The target is a nucleotidyltransferase domain-containing protein from Actinomycetota, possibly a single domain of it: MTTPADAVARRLRERDELIRQVRRWSNGLDAALKVRDVVVFGSVARGDFHAASDVDVLVVALCLPDHPHERLAALGDYPARVEPVVWTAAEYAAQLARSNPIALEVQHDGVWLLGEPPLGNRG

The starting design is a 94-residue minibinder: MPTLQEKLLELAKKINNAKDFFEVLPEMYKVLIDYLKKGLPTYLKVQVFFAFLEIIFDVIAKDPNLTPEEREELEKKRKESREFRDKVLALFEQ

Computed backbone of the complex, before any changes:
């Protein structure tokens, strides 16, 4: 029987590994995009994910194509489990002001791999 | 000073069955309350604390030796845990 301590420890290791995979990928993002923020959010950030869960990632960049599917292509190859959301800095500010659910999740649940939360959510 | 998650894991090592969990759970809450009084955890760290508690509830719920009485008590404590989580998280809203 799996013990409670073993289950908690395994979840922590799995979360850390998924976050490390995103960090490694984000370090290789095209410099021309001028990426400002990379934030893991959603169930992986919270620790309540399942083995098949996607890794939700917000990428905020200054130099993005206008069309959404061109933005995903601009990220290049990303890990198979990563589900990116790609916004300009202006779009992120607007979505936060409009209480967009993704923006709120990033603010509350975000693990900031690059950049800092706009409201000082640290710790 | 150990993190909130390190303290939770340390306490989780004392749990092998429902009886252990019912005895340890108040101590886990006391640790969270003590850390909150010191201003130490962020919103996310509180969410992770309760996510780890849910893991423990799930493991104990799957114990084949769990009696019907223990299952009823476990579900009561799980509901209380979720209510407490909601109250604690509300403290972080301006």
């Amino acid at each position: 029987m799996t013990t409670p301590a073993d289950a908690v420890a395994r979840r922590l290791r799995e979360r850390d590994e998924l976050i490390r995979q995103v960090r490694r990928w984000s370090n290789g993002l095209d410099a021309a995009l001028k990426v400002r923020d990379v934030v893991v959010f959603g169930s992986v950030a919270r620790g309540d994910f399942h083995a098949a869960s996607d890794v939700d990632v917000l990428v905020v960049a200054l130099c993005l194509p206008d069309h959404p599917h061109e933005r995903l292509a601009a990220l290049g190859d990303y890990p198979a489990r990563v589900e990116p959301v790609v916004w300009t800095a202006a779009e992120y500010a607007a979505q936060l002001a409009r209480s967009n659910p993704i923006a709120l999740e990033v603010q509350h649940d975000g693990v900031w791999l690059l950049g800092e939360p706009p409201l000082g959510n640290r710790g | 000073m150990p993190t909130l998650q390190e303290k939770l894991l340390e306490l989780a090592k004392k749990i092998n069955n429902a009886k252990d969990f019912f005895e340890v759970l108040p101590e886990m809450y006391k640790v969270l309350i003590d850390y909150l009084k010191k201003g130490l955890p962020t919103y996310l760290k509180v969410q992770v604390f309760f996510a780890f508690l849910e893991i423990i509830f799930d493991v104990i719920a799957k114990d084949p030796n769990l009696t019907p009485e223990e299952r009823e008590e476990l579900e009561k404590k799980r509901k209380e845990s979720r209510e407490f989580r909601d109250k604690v998280l509300a403290l972080f809203e301006q």

The site has three parts. The target's N-terminal helix presents a largely nonpolar face of Pro4, Ala5, Val8, Ala9 and Leu12, bordered by Arg11. Beside it, Arg46 leads into a loop with Gly47 and Asp48, and beyond that lie His108 and Asp109. The binder's first helix meets the N-terminal helix, while its third helix runs across all three parts. Every structure and every effect on binding described here is computed, not measured.

## Step 1: I15F + F52Y

The binder's Ile15 touches target Pro4, and its Phe52 lies against target Val8, Arg11 and Leu12. With both swapped, the design is predicted to bind worse. Phe15 and Tyr52 keep the same partners, and binder Asn16 now reaches Thr3. Both swaps add bulk, and the tyrosine brings a hydroxyl that finds no hydrogen bond on the target, so either could be responsible.

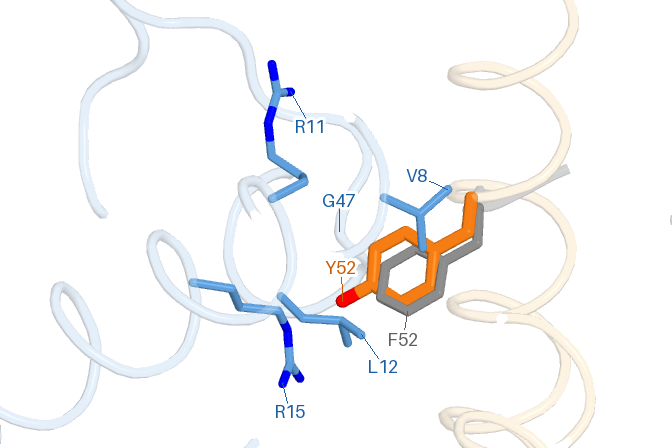
F52Y near target Val8, Arg11 and Leu12, with the old side chain in gray, the new one in orange and target residues in blue. The close-ups each come from a single predicted structure, whose polar contacts are dashed; the text follows the consensus of the predictions, so the two can differ.

## Step 2: L44F + I55L

On the binder's third helix, Leu44 rests against target Asp109, and Ile55 against Ala7 and Arg11. The pair comes out far behind in the prediction. No reliable bound arrangement emerges, so there are no new contacts to read. A rigid ring at 44 looks like the harsher change, since I55L only moves a branch, but this step cannot separate them.

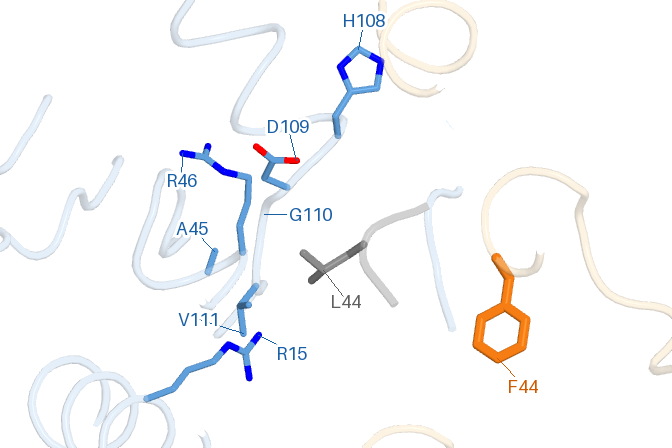
L44F, laid onto the earlier design's pose, near target Arg46, His108 and Asp109.

## Step 3: Y43H + Q47H

Binder Tyr43 contacts target His108, and Gln47, a helical turn along, contacts Arg46. Predicted binding is sharply reduced, and the binder's placement becomes uncertain. One histidine shortens an aromatic side chain and the other replaces a flexible amide with a ring. Either, or the two together, might disturb this polar corner.

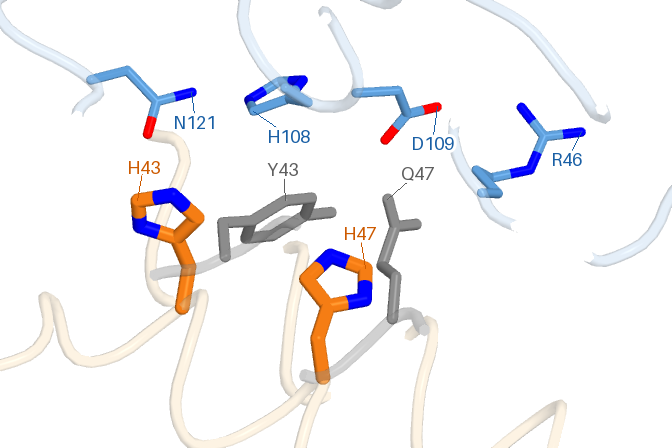
Y43H + Q47H, laid onto the earlier design's pose, with target Arg46, His108 and Asp109.

## Step 4: L8M + I56W

Binder Leu8 and Ile56 converge on target Val8 from different helices, and Ile56 also touches Pro4. The swaps are computed to be strongly unfavorable, leaving no dependable model of the complex. Tryptophan is probably too large to lie between closely fitted helices, though the methionine may contribute.

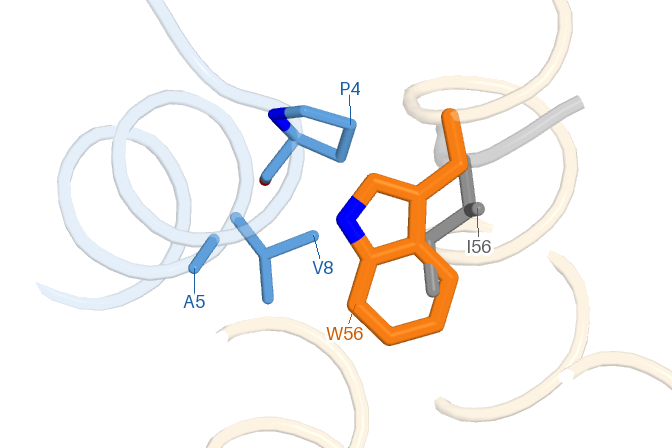
I56W beside target Pro4, Ala5 and Val8.

## Step 5: P41A + V48I

Pro41 sits in a binder loop with no consistent target contact, while Val48 on the third helix touches target Arg46. This pair is predicted to improve binding and becomes the current lead. Ala41 still has no regular partner, and Ile48 still meets Arg46, so the contacts do not explain the gain. The extra carbon may cover the arginine's aliphatic stem better, or losing the proline may relax the loop leading into the helix.

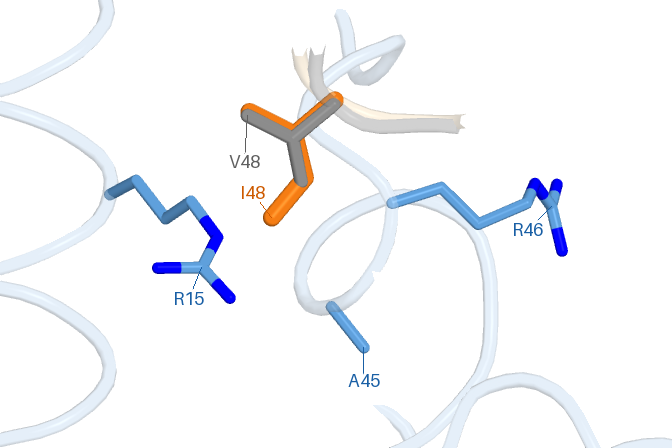
V48I with target Arg15, Ala45 and Arg46.

## Step 6: L9K + I48Q

The binder's Leu9 covers target Ala5, Val8 and Ala9, and the new Ile48 lies along Arg46. The variant is predicted to bind far worse than the current lead, and it has no well-defined position on the target. Both swaps put polar groups where hydrocarbon made the contact. Lysine seems especially ill suited to a patch of alanines and valine, which offers nothing to offset its charge.

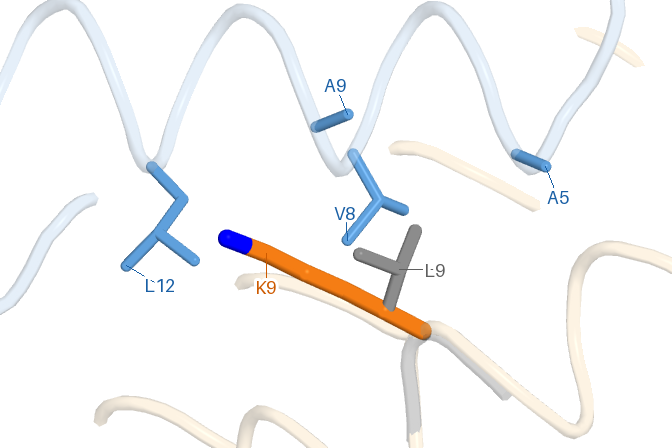
L9K, laid onto the earlier design's pose, facing target Ala5, Val8, Ala9 and Leu12.

## Step 7: Q47L + I55L

In the current lead, binder Gln47 touches target Arg46 and hydrogen-bonds to Asp109, while Ile55 meets Ala7 and Arg11. Predicted binding is essentially unchanged, and neither swap is kept. Leu47 gives up the hydrogen bond but contacts both target residues, and Leu55 keeps the isoleucine's partners. The bond from 47 thus appears dispensable. Leucine also seems acceptable at 55, which points to L44F as the trouble in step 2.

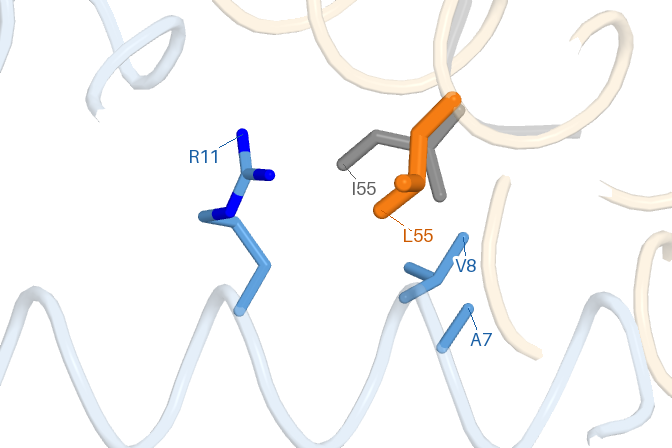
I55L against target Ala7, Val8 and Arg11.

## Step 8: L44Y + I55K

These swaps replace the binder leucine beside target Asp109 and the isoleucine beside Ala7 and Arg11. They are predicted to impair binding severely, and no credible complex results. There are two plausible causes: a ring at 44 may again be hard to accommodate, and lysine at 55 would bring a positive charge close to Arg11.

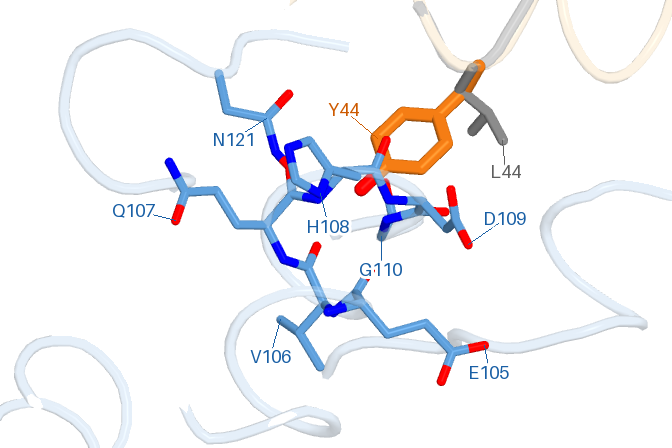
L44Y, laid onto the earlier design's pose, near target His108, Asp109 and Gly110.

## Step 9: T42F + I55N

Binder Thr42, in a loop, only grazes Arg122 and Gly123 at the target's C-terminus, whereas Ile55 sits against Ala7 and Arg11. The design falls far behind in the prediction, with its docking unresolved. Asparagine is polar and a poor helix former, so it probably cannot do an aliphatic residue's job at 55. An effect of the large ring at 42 cannot be excluded.

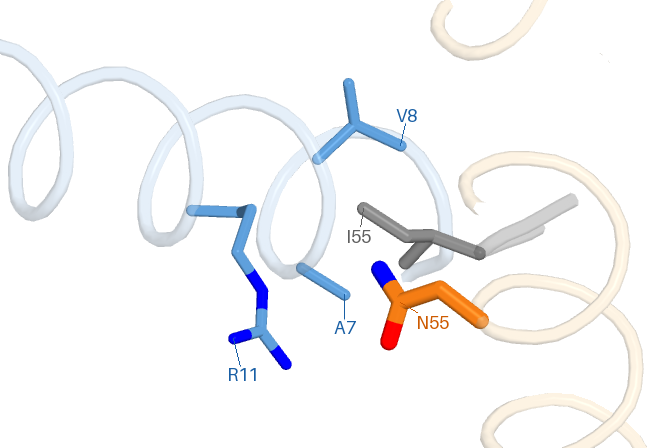
I55N next to target Ala7, Val8 and Arg11.

## Step 10: L44M

Here the only change is to binder Leu44, the neighbor of target Asp109. It is computed to be highly unfavorable. Met44 retains Asp109 and extends to Ala45 and Val111, so touching more of the target is no guarantee of a better design. The contacts do not show what is lost. Taken with the aromatic variants, the result suggests that this spot suits leucine's compact, branched shape better than anything longer or bulkier.

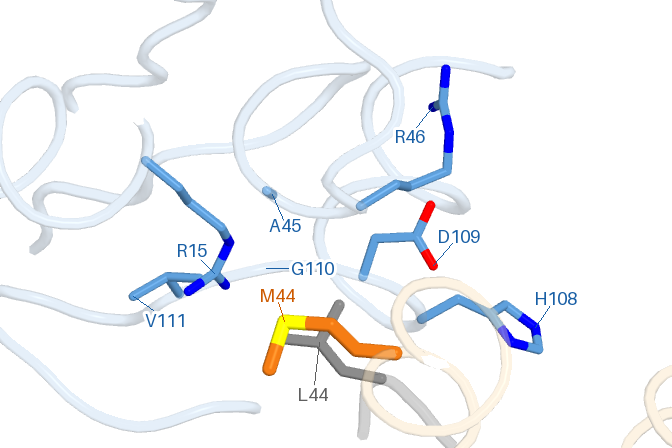
L44M among target Ala45, Asp109 and Val111.

## Step 11: A12L + L44F

Ala12 on the binder's first helix faces target Ala5, and Leu44 adjoins Asp109. Predicted binding drops steeply, and the binder cannot be placed with any certainty. Phe44 has now accompanied a large loss with two different partner swaps, which strengthens the case against it. That leaves little to conclude about leucine at 12.

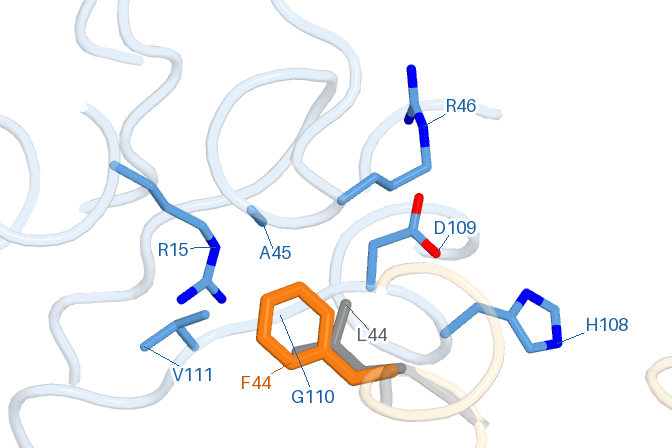
L44F, laid onto the earlier design's pose, with target Ala45, Asp109 and Val111 nearby.

## Step 12: I56K + V59H

Binder Ile56 touches target Pro4 and Val8, and Val59 touches Thr3 and Pro4. The variant is predicted to bind much worse and yields no trustworthy pose. Proline's ring is a nonpolar surface with no backbone NH to donate, so surrounding it with lysine and histidine probably sacrifices hydrophobic contact for little in return. The share due to each swap is unknown.

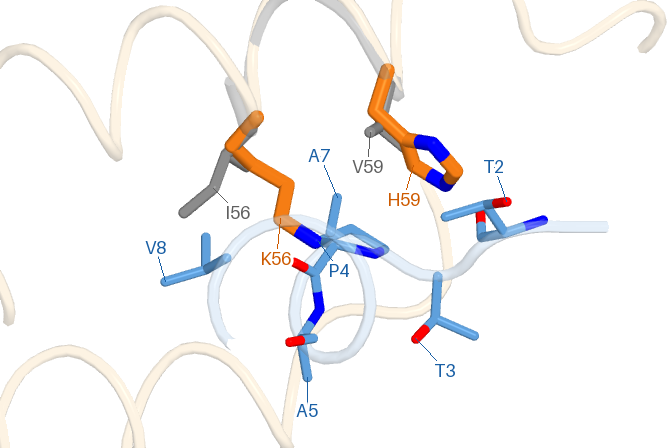
I56K + V59H, laid onto the earlier design's pose, around target Thr3, Pro4 and Val8.

## Step 13: A12V + Q47E

Binder Ala12 meets target Ala5, and Gln47 lies against Arg46 while hydrogen-bonding to Asp109. The prediction comes out about level, so the current lead stays. Val12 reaches Pro4 as well as Ala5, and Glu47 keeps Arg46 but sets its negative charge near Asp109. Elsewhere, binder Gln5 gains Leu12 and Ile55 gains Val8, while Leu9 and Lys13 lose Ala5 and Phe52 loses Arg11. Gains and losses may simply cancel, with the arginine perhaps offsetting the repulsion between the acids.

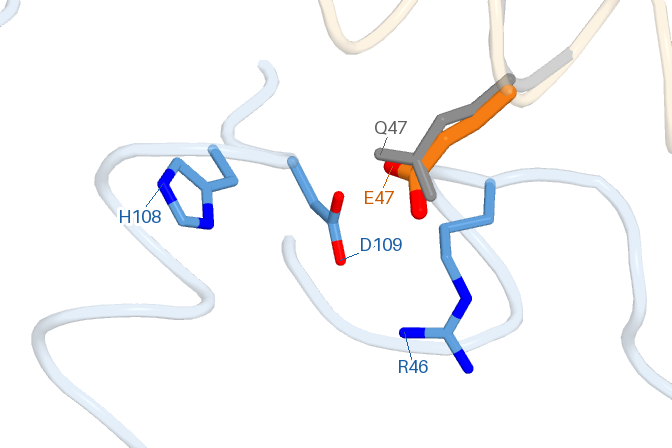
Q47E with target Arg46, His108 and Asp109.

## Step 14: I56L

This swap moves the branch of binder Ile56, which contacts target Pro4 and Val8. Predicted binding is reduced. Leu56 has the same partners, but binder Ile60 no longer reaches Pro4. Because size and hydrophobicity are preserved, shape is the likely cause. A close fit for isoleucine would also agree with the predicted losses in the tryptophan and lysine variants.

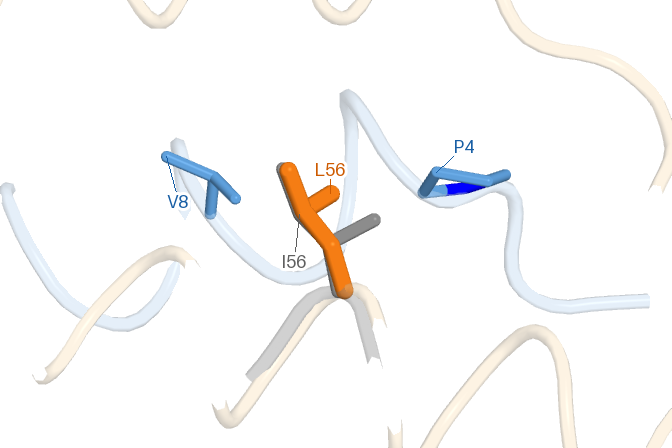
I56L beside target Pro4 and Val8.

## Step 15: K45E + F52S

Binder Lys45 has no lasting contact with the target, while Phe52 spans target Val8, Arg11 and Leu12. The pair comes out ahead in the prediction, and both swaps enter the current lead. Ser52 touches only Val8, and Glu45 has no steady partner. Binder Ala51 gains Gly47 and Ile55 gains Val8, while Lys13's hold on Ala5 fades and Ile60 loses Pro4.

Removing the ring may let the third helix settle closer, which would fit the predicted loss with the larger Tyr52. Alternatively, the charge reversal at 45 may suit this arginine-rich surface from a distance. Neither swap is tested alone.

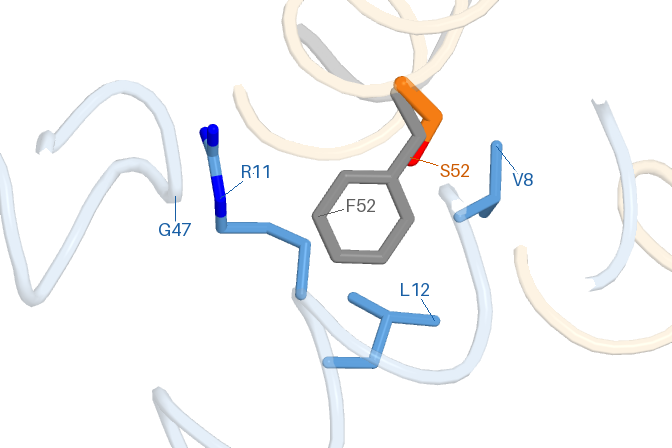
F52S with target Val8, Arg11, Leu12 and Gly47.

## Step 16: Y43F + A51M

The binder's Tyr43 leans on target His108, and Ala51 sits against the loop at Gly47 and Asp48. These swaps are predicted to impair binding. Phe43 keeps His108, Met51 adds Arg11, and binder Ile60 and Pro64 pick up Pro4 and Met1. Despite the wider contact, methionine may crowd a spot close to the target's backbone, or position 43 may miss having a polar group.

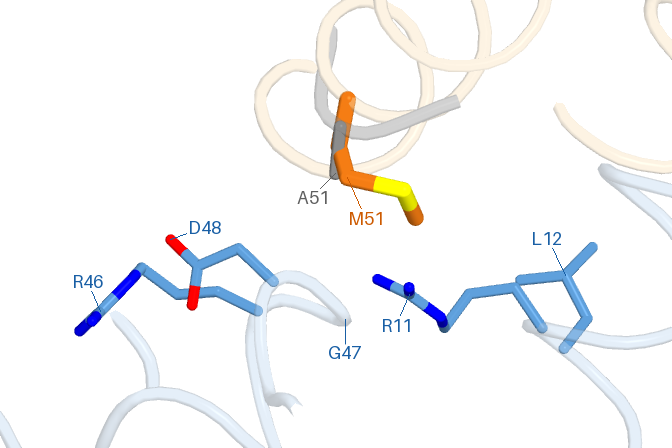
A51M near target Arg11, Gly47 and Asp48.

## Step 17: K13R

Lys13 on the binder's first helix now just brushes target Ala5. The swap is computed to be roughly neutral and is not carried forward. Arg13 makes fuller contact with Ala5, but the charge is the same and alanine's side chain offers no partner for a guanidinium, so little change is unsurprising.

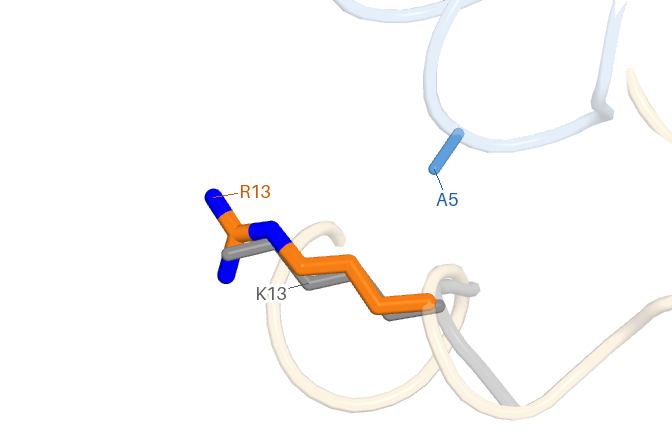
K13R next to target Ala5.

## Step 18: Y43H

Binder Tyr43, in contact with target His108, is swapped on its own. Predicted binding is greatly improved, and this becomes the current lead. His43 keeps His108 and hydrogen-bonds to Asp109. The backbone of binder Leu44 also bonds to Asp109, and Ile60 regains Pro4.

The smaller ring probably lets the start of the third helix approach the aspartate while supplying a donor that phenylalanine lacks. The same swap was part of the large predicted loss in step 3. That implicates Q47H or the pairing of histidines, although the rest of the binder has also changed since then.

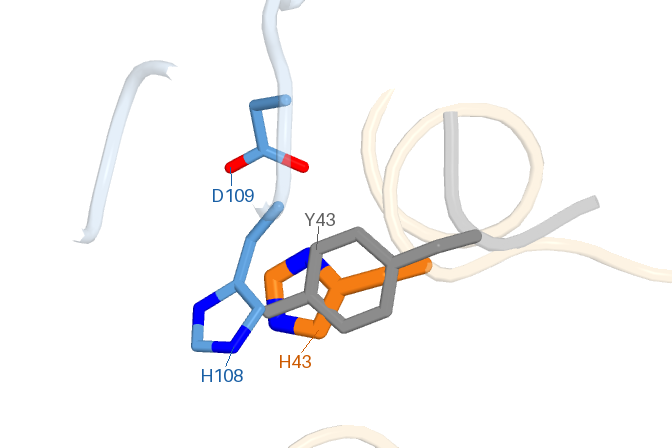
Y43H with target His108 and Asp109.

## The resulting design

The best design overall carries P41A + Y43H + K45E + V48I + F52S. It is predicted to bind far better than the start, and its interface is modelled with confidence.

Its sequence is: MPTLQEKLLELAKKINNAKDFFEVLPEMYKVLIDYLKKGLATHLEVQIFFASLEIIFDVIAKDPNLTPEEREELEKKRKESREFRDKVLALFEQ

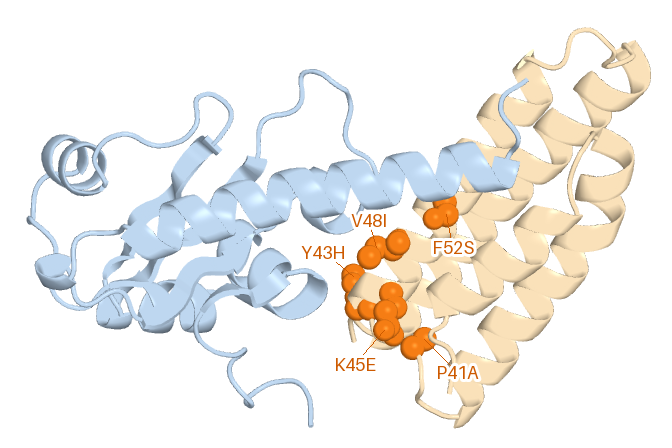
The whole final complex, with the target in pale blue, the binder in pale orange and side chains that differ from the start as orange spheres.

## What this target wants

The predictions favor a binder with hydrogen-bond donors around target Asp109 and well-fitted aliphatic side chains along the N-terminal helix. At the aspartate, the clearest gain comes from histidine at binder position 43, supported by the backbone of Leu44. Leucine is the preferred side chain at 44, where methionine and, apparently, aromatic rings are costly. Position 47 seems to accept glutamine, leucine or glutamate, but histidine is suspect. Isoleucine at 48 suits Arg46, though it arrived together with Ala41.

Against target Pro4, Val8 and their neighbors, the predictions favor nonpolar residues at binder positions 9, 55, 56 and 59. Isoleucine is preferred over leucine at 56, while either appears to serve at 55. Small residues do well at 51 and 52, with the caveat that Ser52 shares its credit with Glu45. Charged or polar swaps on the aliphatic face and large rings in its close-fitting spots look best avoided, although that evidence comes from paired swaps. Lengthening a side chain just to reach more target residues brings no predicted benefit by itself.